Interviewer: What is the target, and where does the binder sit?

Designer: It is a heme NO-binding domain-containing protein from Arcobacteraceae. The binder is a nanobody, facing a site made of several helices, nearby loops and the target's N-terminus. Every structure and outcome here is a computed prediction, untested by experiment.

Interviewer: The target sequence is: MRGVIFTEMIEFVEEALGYEVADKMIEKAHLDNGGAFSQGGNYPFDQMVKMLTALSEITGKPPHELLFIFGEHLFSILVKLYGKDIKNAGSALDFIDSVEEYVHVEVKKLYPDADLPKFTTEEKDENHLVLVYESNKKLESFAKGLITACGKFFNEPLNVNDEIINETPHQVRFTITRV

The starting nanobody, numbered sequentially rather than by an antibody scheme, is: QVQLQESGGGLVQAGGSLRLSCAASGNIRFIFEMGWYRQAPGKERELVASIFADGYTDYADSVKGRFTISRDNAKNTVYLQMNSLKPEDTAVYYCAAESFLLAIIFFPTDDDIYYWGQGTQVTVSS

Predicted complex (target, then binder):
């Protein structure tokens, strides 16, 4: 996992919950580097799990709720950096579908045989998008946060339902509807 | 598909300068990091310099003060200005790029997910 994801999480906790909570999270997580992430570094995914577990214990919020909130936050960073390119998609559902096409083309070419997160469109129309998310990392609440924030950015409120449709491999169906 | 086109390598005397260029083309949406790695004979590939979409830069200690990375976002091109070149800078220099979309949405991984150029040879004679 890229260091920028870790530094953004730490900064988000500092801004939303204060420096004392962020310091407690880092202390409680027992991170290999003591929280000294660089944006350009690569770090094991289990270090993110340690931070989320620590934050969950400190705040009393379940990890899936924290992942949802963090997904919303990271979409806001994506908007800050690339908001113009995102808006060029024309709608929230069109942007989300274009992400599937990008992943399908680019990721499959780079890693044709890999057990990577997969993102497949089952249905699409003007008001409705059905996606299947497949990943062993179980990041569906994070993905739901990103999708929800995307709808807010376009001023197109989205109803997002998630349903686990398979356990091995872990597959989640997102039913995304314009309200 | 993302493609990286490198240029500007060659042979130079110690103390000289070179400027490397790397242009990204294809499906280049959300490229947040571009940079340069190098590999000398018998050594592992190492980071030289990288630049992020927000302008943050990272340099290897061995090149700080001598090399400068810059980015032209309109052209999706990065440049490496290499000054005060030393024989130990001799290597194949590779352009690399990473998508923020892959980094945050679909593919938090422990593995490197870079688009790579073909490499350009830099040779510094003493």
């Amino acid at each position: 996992m890229r260091g920028v994801i870790f530094t953004e999480m730490i900064e988000f906790v500092e801004e939303a919950l204060g420096y004392e909570v962020a310091d407690k999270m880092i202390e409680k997580a027992h991170l290999d580097n003591g929280g000294a992430f660089s944006q350009g570094g690569n770090y094991p995914f289990d270090q993110m799990v340690k931070m989320l577990t620590a934050l969950s214990e400190i705040t009393g919020k379940p990890p899936h709720e924290l992942l949802f909130i963090f997904g919303e936050h990271l979409f806001s960073i994506l908007v800050k950096l690339y908001g113009k390119d995102i808006k060029n998609a024309g709608s929230a559902l069109d942007f989300i579908d274009s992400v599937e096409e990008y992943v399908h083309v680019e990721v499959k070419k780079l890693y044709p045989d890999a057990d990577l997160p997969k993102f497949t469109t089952e249905e699409k129309d003007e008001n409705h998008l059905v996606l299947v998310y497949e990943s062993n990392k179980k990041l569906e609440s994070f993905a739901k946060g990103l999708i929800t924030a995307c709808g807010k950015f376009f001023n197109e409120p989205l109803n997002v339902n998630d349903e686990i449709i398979n356990e091995t491999p872990h597959q989640v169906r997102f039913t995304i509807t314009r309200v | 598909q993302v493609q990286l086109q490198e240029s500007g390598g060659g042979l130079v005397q110690a103390g000289g300068s070179l400027r490397l260029s790397c242009a990204a083309s294809g499906n280049i949406r959300f490229i947040f990091e571009m940079g340069w790695y190098r590999q000398a004979p018998g050594k592992e590939r190492e980071l030289v310099a990288s630049i992020f979409a927000d302008g943050y830069t990272d340099y290897a200690d061995s090149v700080k003060g001598r090399f400068t990375i810059s980015r032209d976002n309109a052209k999706n091109t990065v440049y490496l200005q290499m000054n005060s070149l030393k024989p130990e800078d001799t290597a194949v220099y590779y352009c690399a790029a990473e998508s923020f979309l892959l980094a945050i949405i679909f593919f938090p991984t422990d593995d490197d997910i870079y688009y790579w150029g073909q490499g350009t040879q830099v040779t510094v004679s003493s």

Does Ile105Leu, in the nanobody's CDR3, make the association less stable?

Designer: No, predicted stability is about the same. Isoleucine rests against target Leu146, whereas leucine meets target Val99. Both partners are hydrophobic, so this looks like an even trade. The starting design stays.

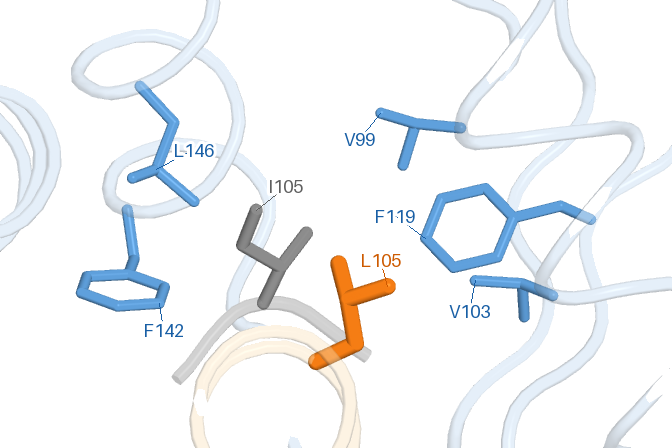
Ile105Leu near target Val99, Val103 and Leu146, with the old side chain gray, the new one orange and target residues blue. In every panel, a dashed line is a polar contact in that particular model; the discussion ignores those that don't recur across predictions.

Interviewer: After Arg29His and Glu33Ala together in CDR1, how well does the nanobody bind?

Designer: Less well than the starting design, by prediction. Arg29 hydrogen-bonds to target Ser98, and Glu33 forms a salt bridge with target Arg2. The mutant cannot be placed reliably on the target, so there are no new contacts to read, and neither mutation can be blamed alone.

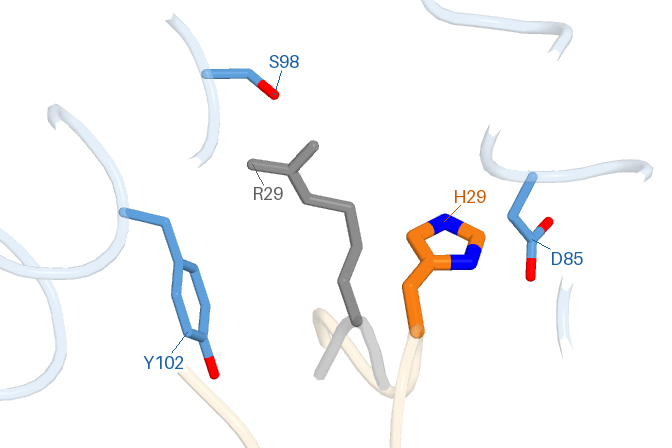
Arg29His with target Asp85, Ser98 and Tyr102.

Interviewer: How would you describe the impact of Ala103Ile, in CDR3, on binding?

Designer: Positive, the prediction says. Alanine makes no lasting contact, while isoleucine reaches target Arg2 and Ile5. The larger hydrophobic side chain probably fills unused space beside the target's N-terminus. Binder Ile105 and Phe106 also gain contacts, though binder Asp112 loses a hydrogen bond. This becomes the best design so far.

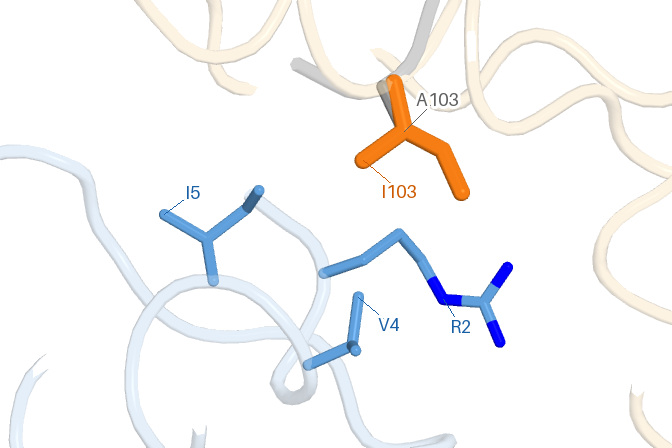
Ala103Ile with target Arg2, Val4 and Ile5.

Interviewer: Does Phe100Tyr, also in CDR3, make the association less stable?

Designer: Yes, it is predicted to become less stable, so Phe100 stays. Phenylalanine nestles among target Val4, Ile77, Leu78 and Tyr82. In the mutant the binder shifts, and tyrosine lies against target Tyr102 and Val107 instead. The added hydroxyl may be hard to accommodate in the original, largely nonpolar pocket.

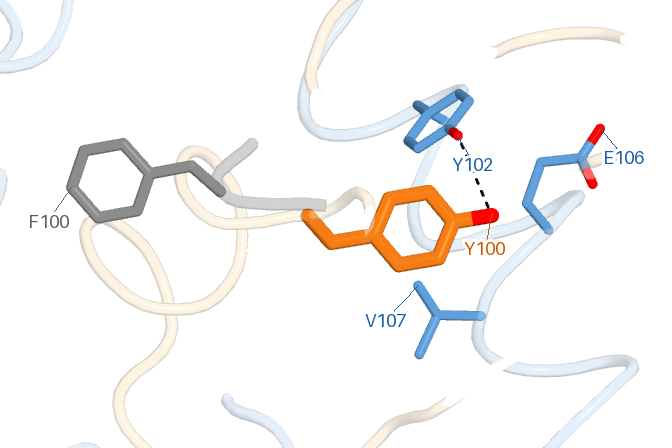
Phe100Tyr with target Tyr102, Glu106 and Val107, the old binder superimposed on the new pose.

Interviewer: How well does it bind with both Glu98Asp and Phe100Val in CDR3?

Designer: Probably less well than the best design so far, so neither is kept. The shorter aspartate retains the salt bridge to target Arg2 but loses glutamate's packing against it. Valine has none of phenylalanine's pocket contacts. An emptied pocket is a plausible cause, but the two mutations are not separated.

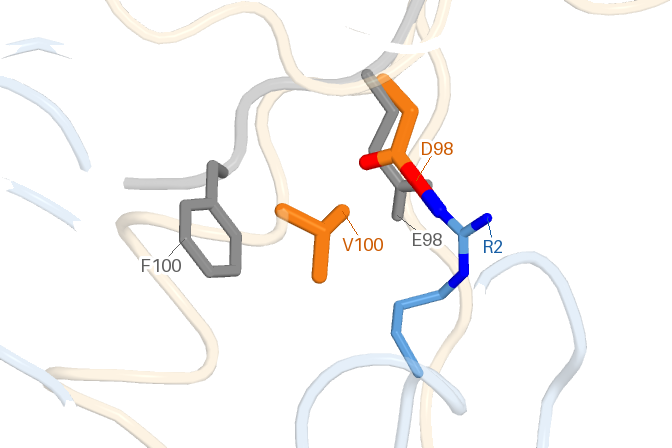
Phe100Val and Glu98Asp with target Arg2, the old binder superimposed on the new pose.

Interviewer: What impact does Phe107Ile, further along CDR3, have on binding?

Designer: Most likely a positive one. Isoleucine keeps phenylalanine's contacts with target Met1, Ile5 and Phe142, giving up Leu139. Elsewhere, binder Phe32, Pro108 and Ile113 gain contacts, so the smaller side chain may let the nanobody settle more closely. This mutant, with Ile103 and Ile107, is now the best design so far.

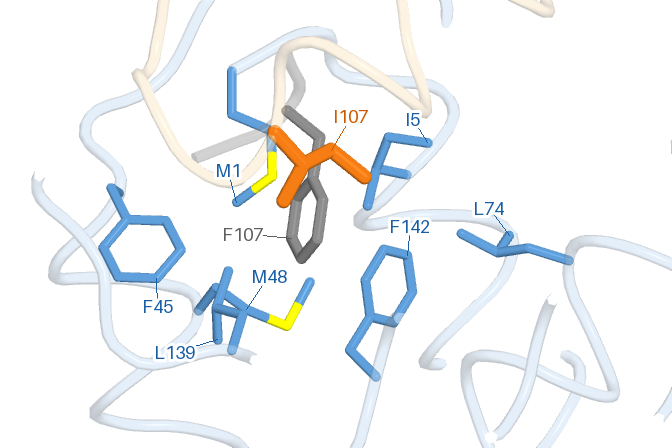
Phe107Ile with target Met1, Ile5, Leu139 and Phe142.

Interviewer: Does Tyr115His, at the end of CDR3, destabilize the association?

Designer: Yes, predicted stability falls, and Tyr115 stays. Both rings touch target Leu110, but only tyrosine hydrogen-bonds to target Tyr102. Histidine is probably too short to span that gap. Binder Phe32 and Asp54 also lose their contacts with target Gln39.

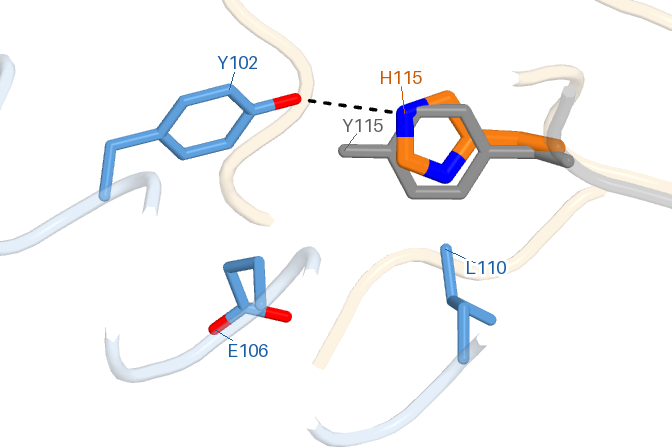
Tyr115His with target Tyr102, Glu106 and Leu110.

Interviewer: After Leu101Met in CDR3, how well does it bind?

Designer: Less well in the prediction, so leucine stays. Methionine keeps the contact with target Val99 and adds target Tyr102, so the local contacts don't explain the decline. Farther away, binder Phe32 loses target Leu81 and binder Tyr56 loses target Gln39. Perhaps branched leucine holds the interface more steadily than flexible methionine.

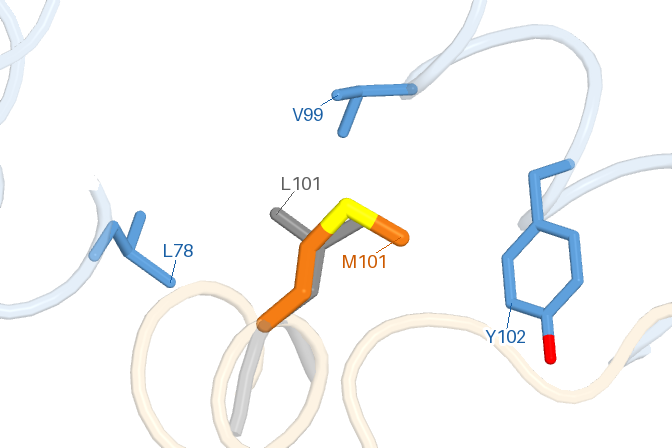
Leu101Met with target Leu78, Val99 and Tyr102.

Interviewer: How would you describe the impact of Asp54Asn in CDR2 together with Pro108Gly in CDR3?

Designer: Positive for predicted binding, and both join the best design so far. Asparagine keeps aspartate's hydrogen bond to target Gln39 without the charge. Proline lies against target Tyr133 and Leu139, whereas glycine only grazes target Phe45, Lys137 and Leu139. These contacts don't account for the gain. Losing a charge or freeing the backbone could help, but neither mutation is tested alone.

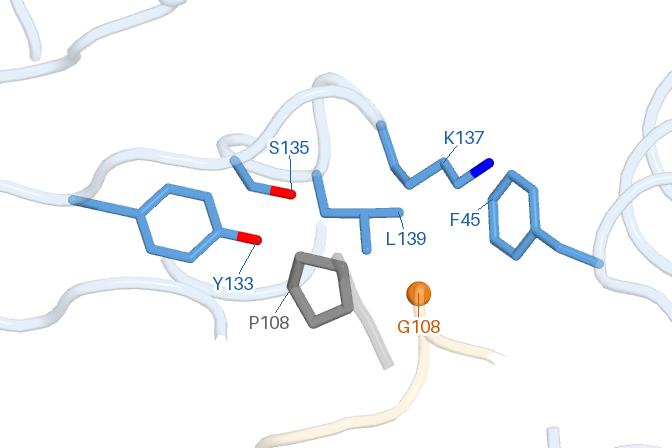
Pro108Gly with target Phe45, Tyr133, Lys137 and Leu139.

Interviewer: Does Glu33Tyr, in CDR1, make the association less stable?

Designer: Yes, it is expected to, and Glu33 stays. Glutamate pairs with the positive charge of target Arg2, while neutral tyrosine only brushes that residue. Binder Phe100 also loses target Tyr82. The missing salt bridge is a likely cause, possibly compounded by the ring's bulk.

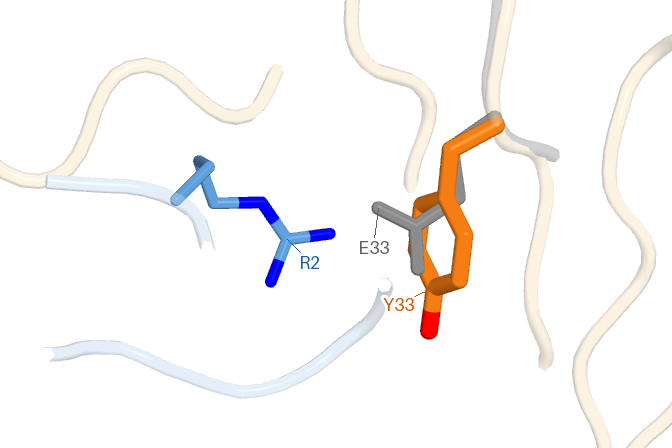
Glu33Tyr with target Arg2.

Interviewer: And after Glu98Tyr in CDR3, how well does it bind?

Designer: Probably less well, so it is dropped. Tyrosine still leans against target Arg2 but cannot form glutamate's salt bridge, and binder Phe100 again loses target Tyr82. The cost could come from the lost charge or from a large ring disturbing nearby packing.

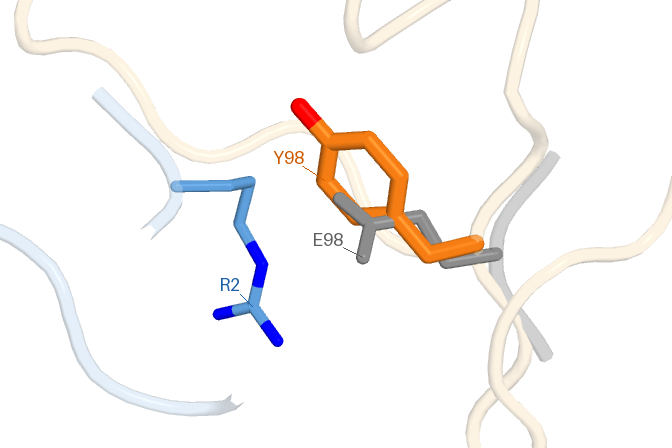
Glu98Tyr with target Arg2.

Interviewer: What is the impact of Arg29Ser in CDR1 combined with Asp111Lys in CDR3?

Designer: Negligible for predicted binding, so neither is carried forward. Arginine hydrogen-bonds to the side chain and backbone of target Ser98 and lies against target Tyr102, while serine touches target Asp85 instead. Binder Asp111 only skims target Asp115, whereas lysine forms a salt bridge with target Asp113 and contacts Leu116. Gains and losses might cancel, or both might be small.

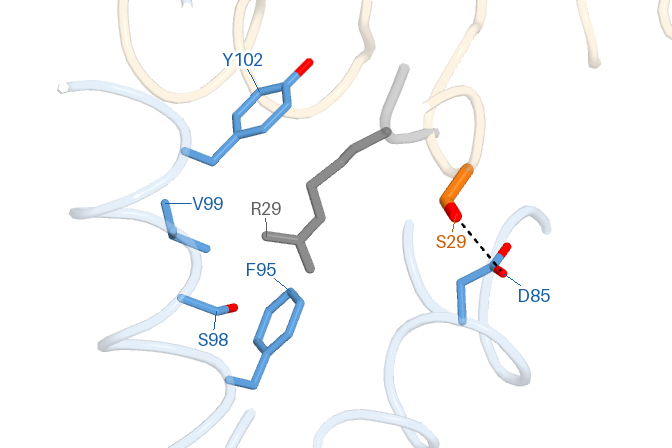
Arg29Ser with target Asp85, Ser98 and Tyr102.

Interviewer: Do Phe100Leu and Ile113Leu, both in CDR3, make the association less stable?

Designer: No, computed stability is about the same, and neither is adopted. Leu100 retains only target Leu78 from phenylalanine's pocket. Leu113 keeps isoleucine's contact with target Tyr111, adding a backbone hydrogen bond to it and a contact with target Leu116. This mutant cannot show whether one mutation compensates for the other.

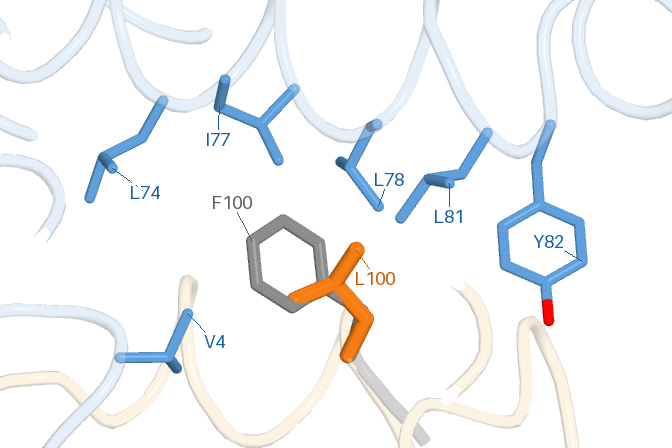
Phe100Leu, in the mutant with Ile113Leu, near target Val4, Ile77, Leu78 and Tyr82.

Interviewer: With Phe100Leu alone, how well does it bind?

Designer: Probably about as well as the best design so far, which keeps Phe100. Leucine again holds only target Leu78, while binder Phe106 gains target Val103 and binder Thr109 gains target Leu116. So Leu113 isn't needed as compensation. Given the tyrosine and valine mutants, this position seems to want a sufficiently long nonpolar side chain, not necessarily a ring.

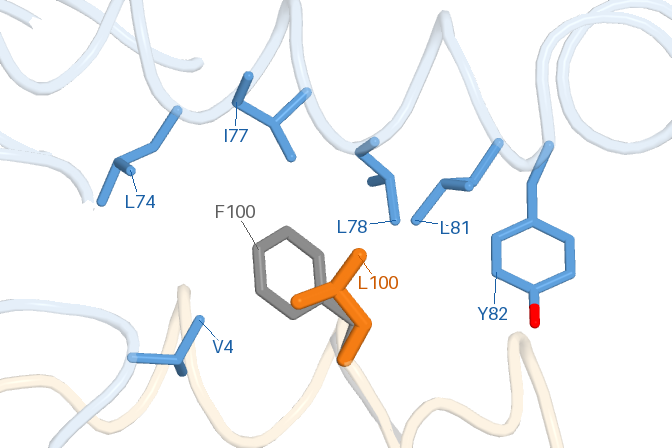
Phe100Leu with target Val4, Ile77, Leu78 and Tyr82.

Interviewer: How would you describe the impact of Arg29Ser by itself on binding?

Designer: Negligible, most likely, and Arg29 stays. Serine again swaps target Ser98 and Tyr102 for Asp85, and binder Gln1 gains a backbone hydrogen bond to target Glu106. Arginine's hydrogen bonds thus appear dispensable, and the earlier Lys111 salt bridge seems to add little.

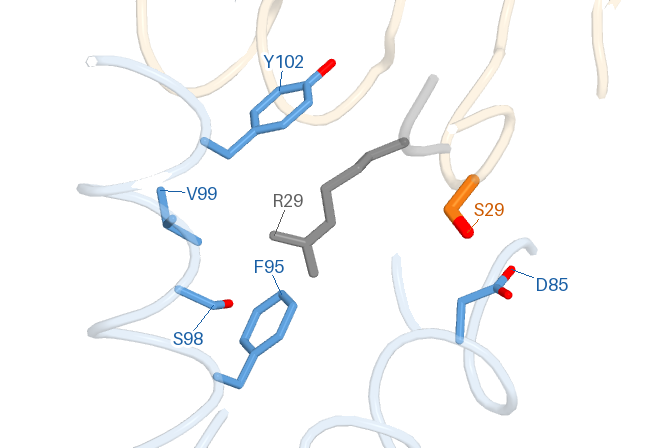
Arg29Ser with target Asp85, Ser98 and Tyr102.

Interviewer: Does Asp110Glu, in CDR3, make the association less stable?

Designer: No, predicted stability hardly changes, so Asp110 remains. Neither acid holds a persistent contact with the target, so the extra length probably has little to act on.

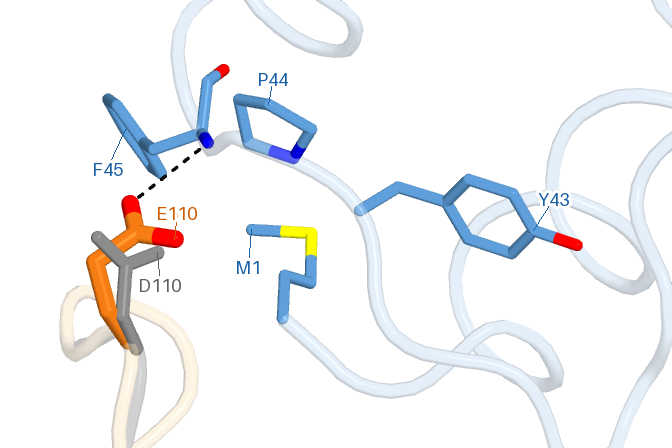
Asp110Glu with target Met1, Tyr43, Pro44 and Phe45.

Interviewer: After Glu98Asn in CDR3, how well does it bind?

Designer: About as well as before, by prediction, and Glu98 stays. Asparagine loses the salt bridge and makes only slight contact with target Arg2. Meanwhile, binder Tyr114 gains packing against that arginine, and binder Glu33 is still available to pair with it. This salt bridge therefore looks optional, suggesting that tyrosine's problem here is more its bulk than its lack of charge.

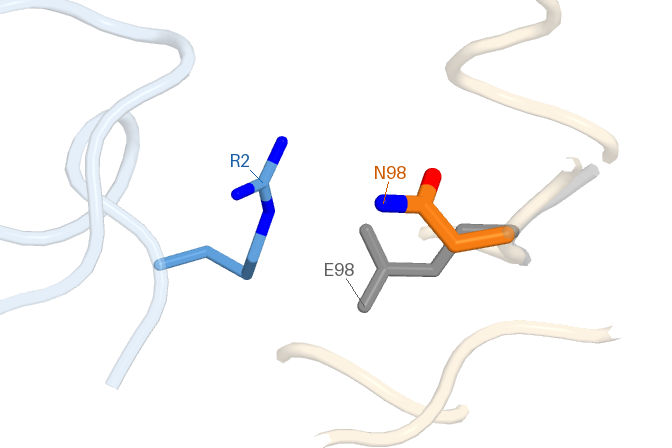
Glu98Asn with target Arg2.

Interviewer: Which design is best overall?

Designer: The one carrying Asp54Asn, Ala103Ile, Phe107Ile and Pro108Gly, which is predicted to bind far better than the starting nanobody. Its sequence is: QVQLQESGGGLVQAGGSLRLSCAASGNIRFIFEMGWYRQAPGKERELVASIFANGYTDYADSVKGRFTISRDNAKNTVYLQMNSLKPEDTAVYYCAAESFLLIIIFIGTDDDIYYWGQGTQVTVSS

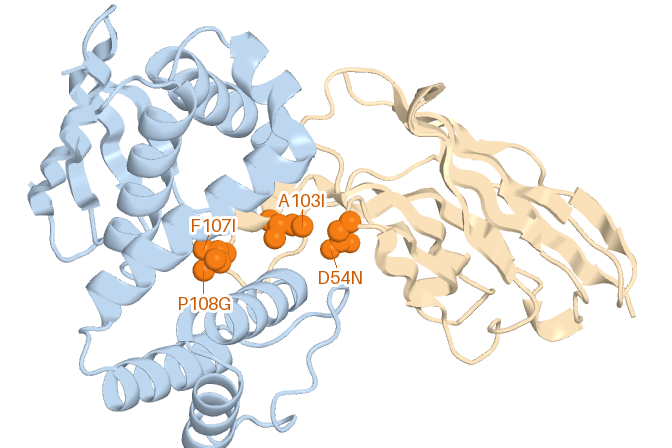
The whole final complex, with the target pale blue, the binder pale orange and side chains that differ from the start as orange spheres.

Interviewer: So what does this target want from a binder?

Designer: The predictions favor a hydrophobic CDR3 stretch from binder position 100 to 107. That means phenylalanine or leucine at 100 against target Leu78, leucine at 101 against target Val99, and isoleucines at 103 and 107 around target Ile5. Position 105 takes isoleucine or leucine. Binder Phe30 and Phe32 add aromatic packing, though neither is varied.

Among polar contacts, they favor an acid at binder position 33 for target Arg2 and tyrosine at 115 to reach target Tyr102. Asn54 and Gly108 are favored as a pair. Binder position 29 tolerates serine, 98 asparagine and 110 glutamate.

They argue against tyrosine at binder positions 33, 98 or 100, methionine at 101, histidine at 115, and the pairs His29 with Ala33 and Asp98 with Val100. Filling unused hydrophobic space looks useful here, but extra bulk or an extra contact does not by itself improve predicted binding.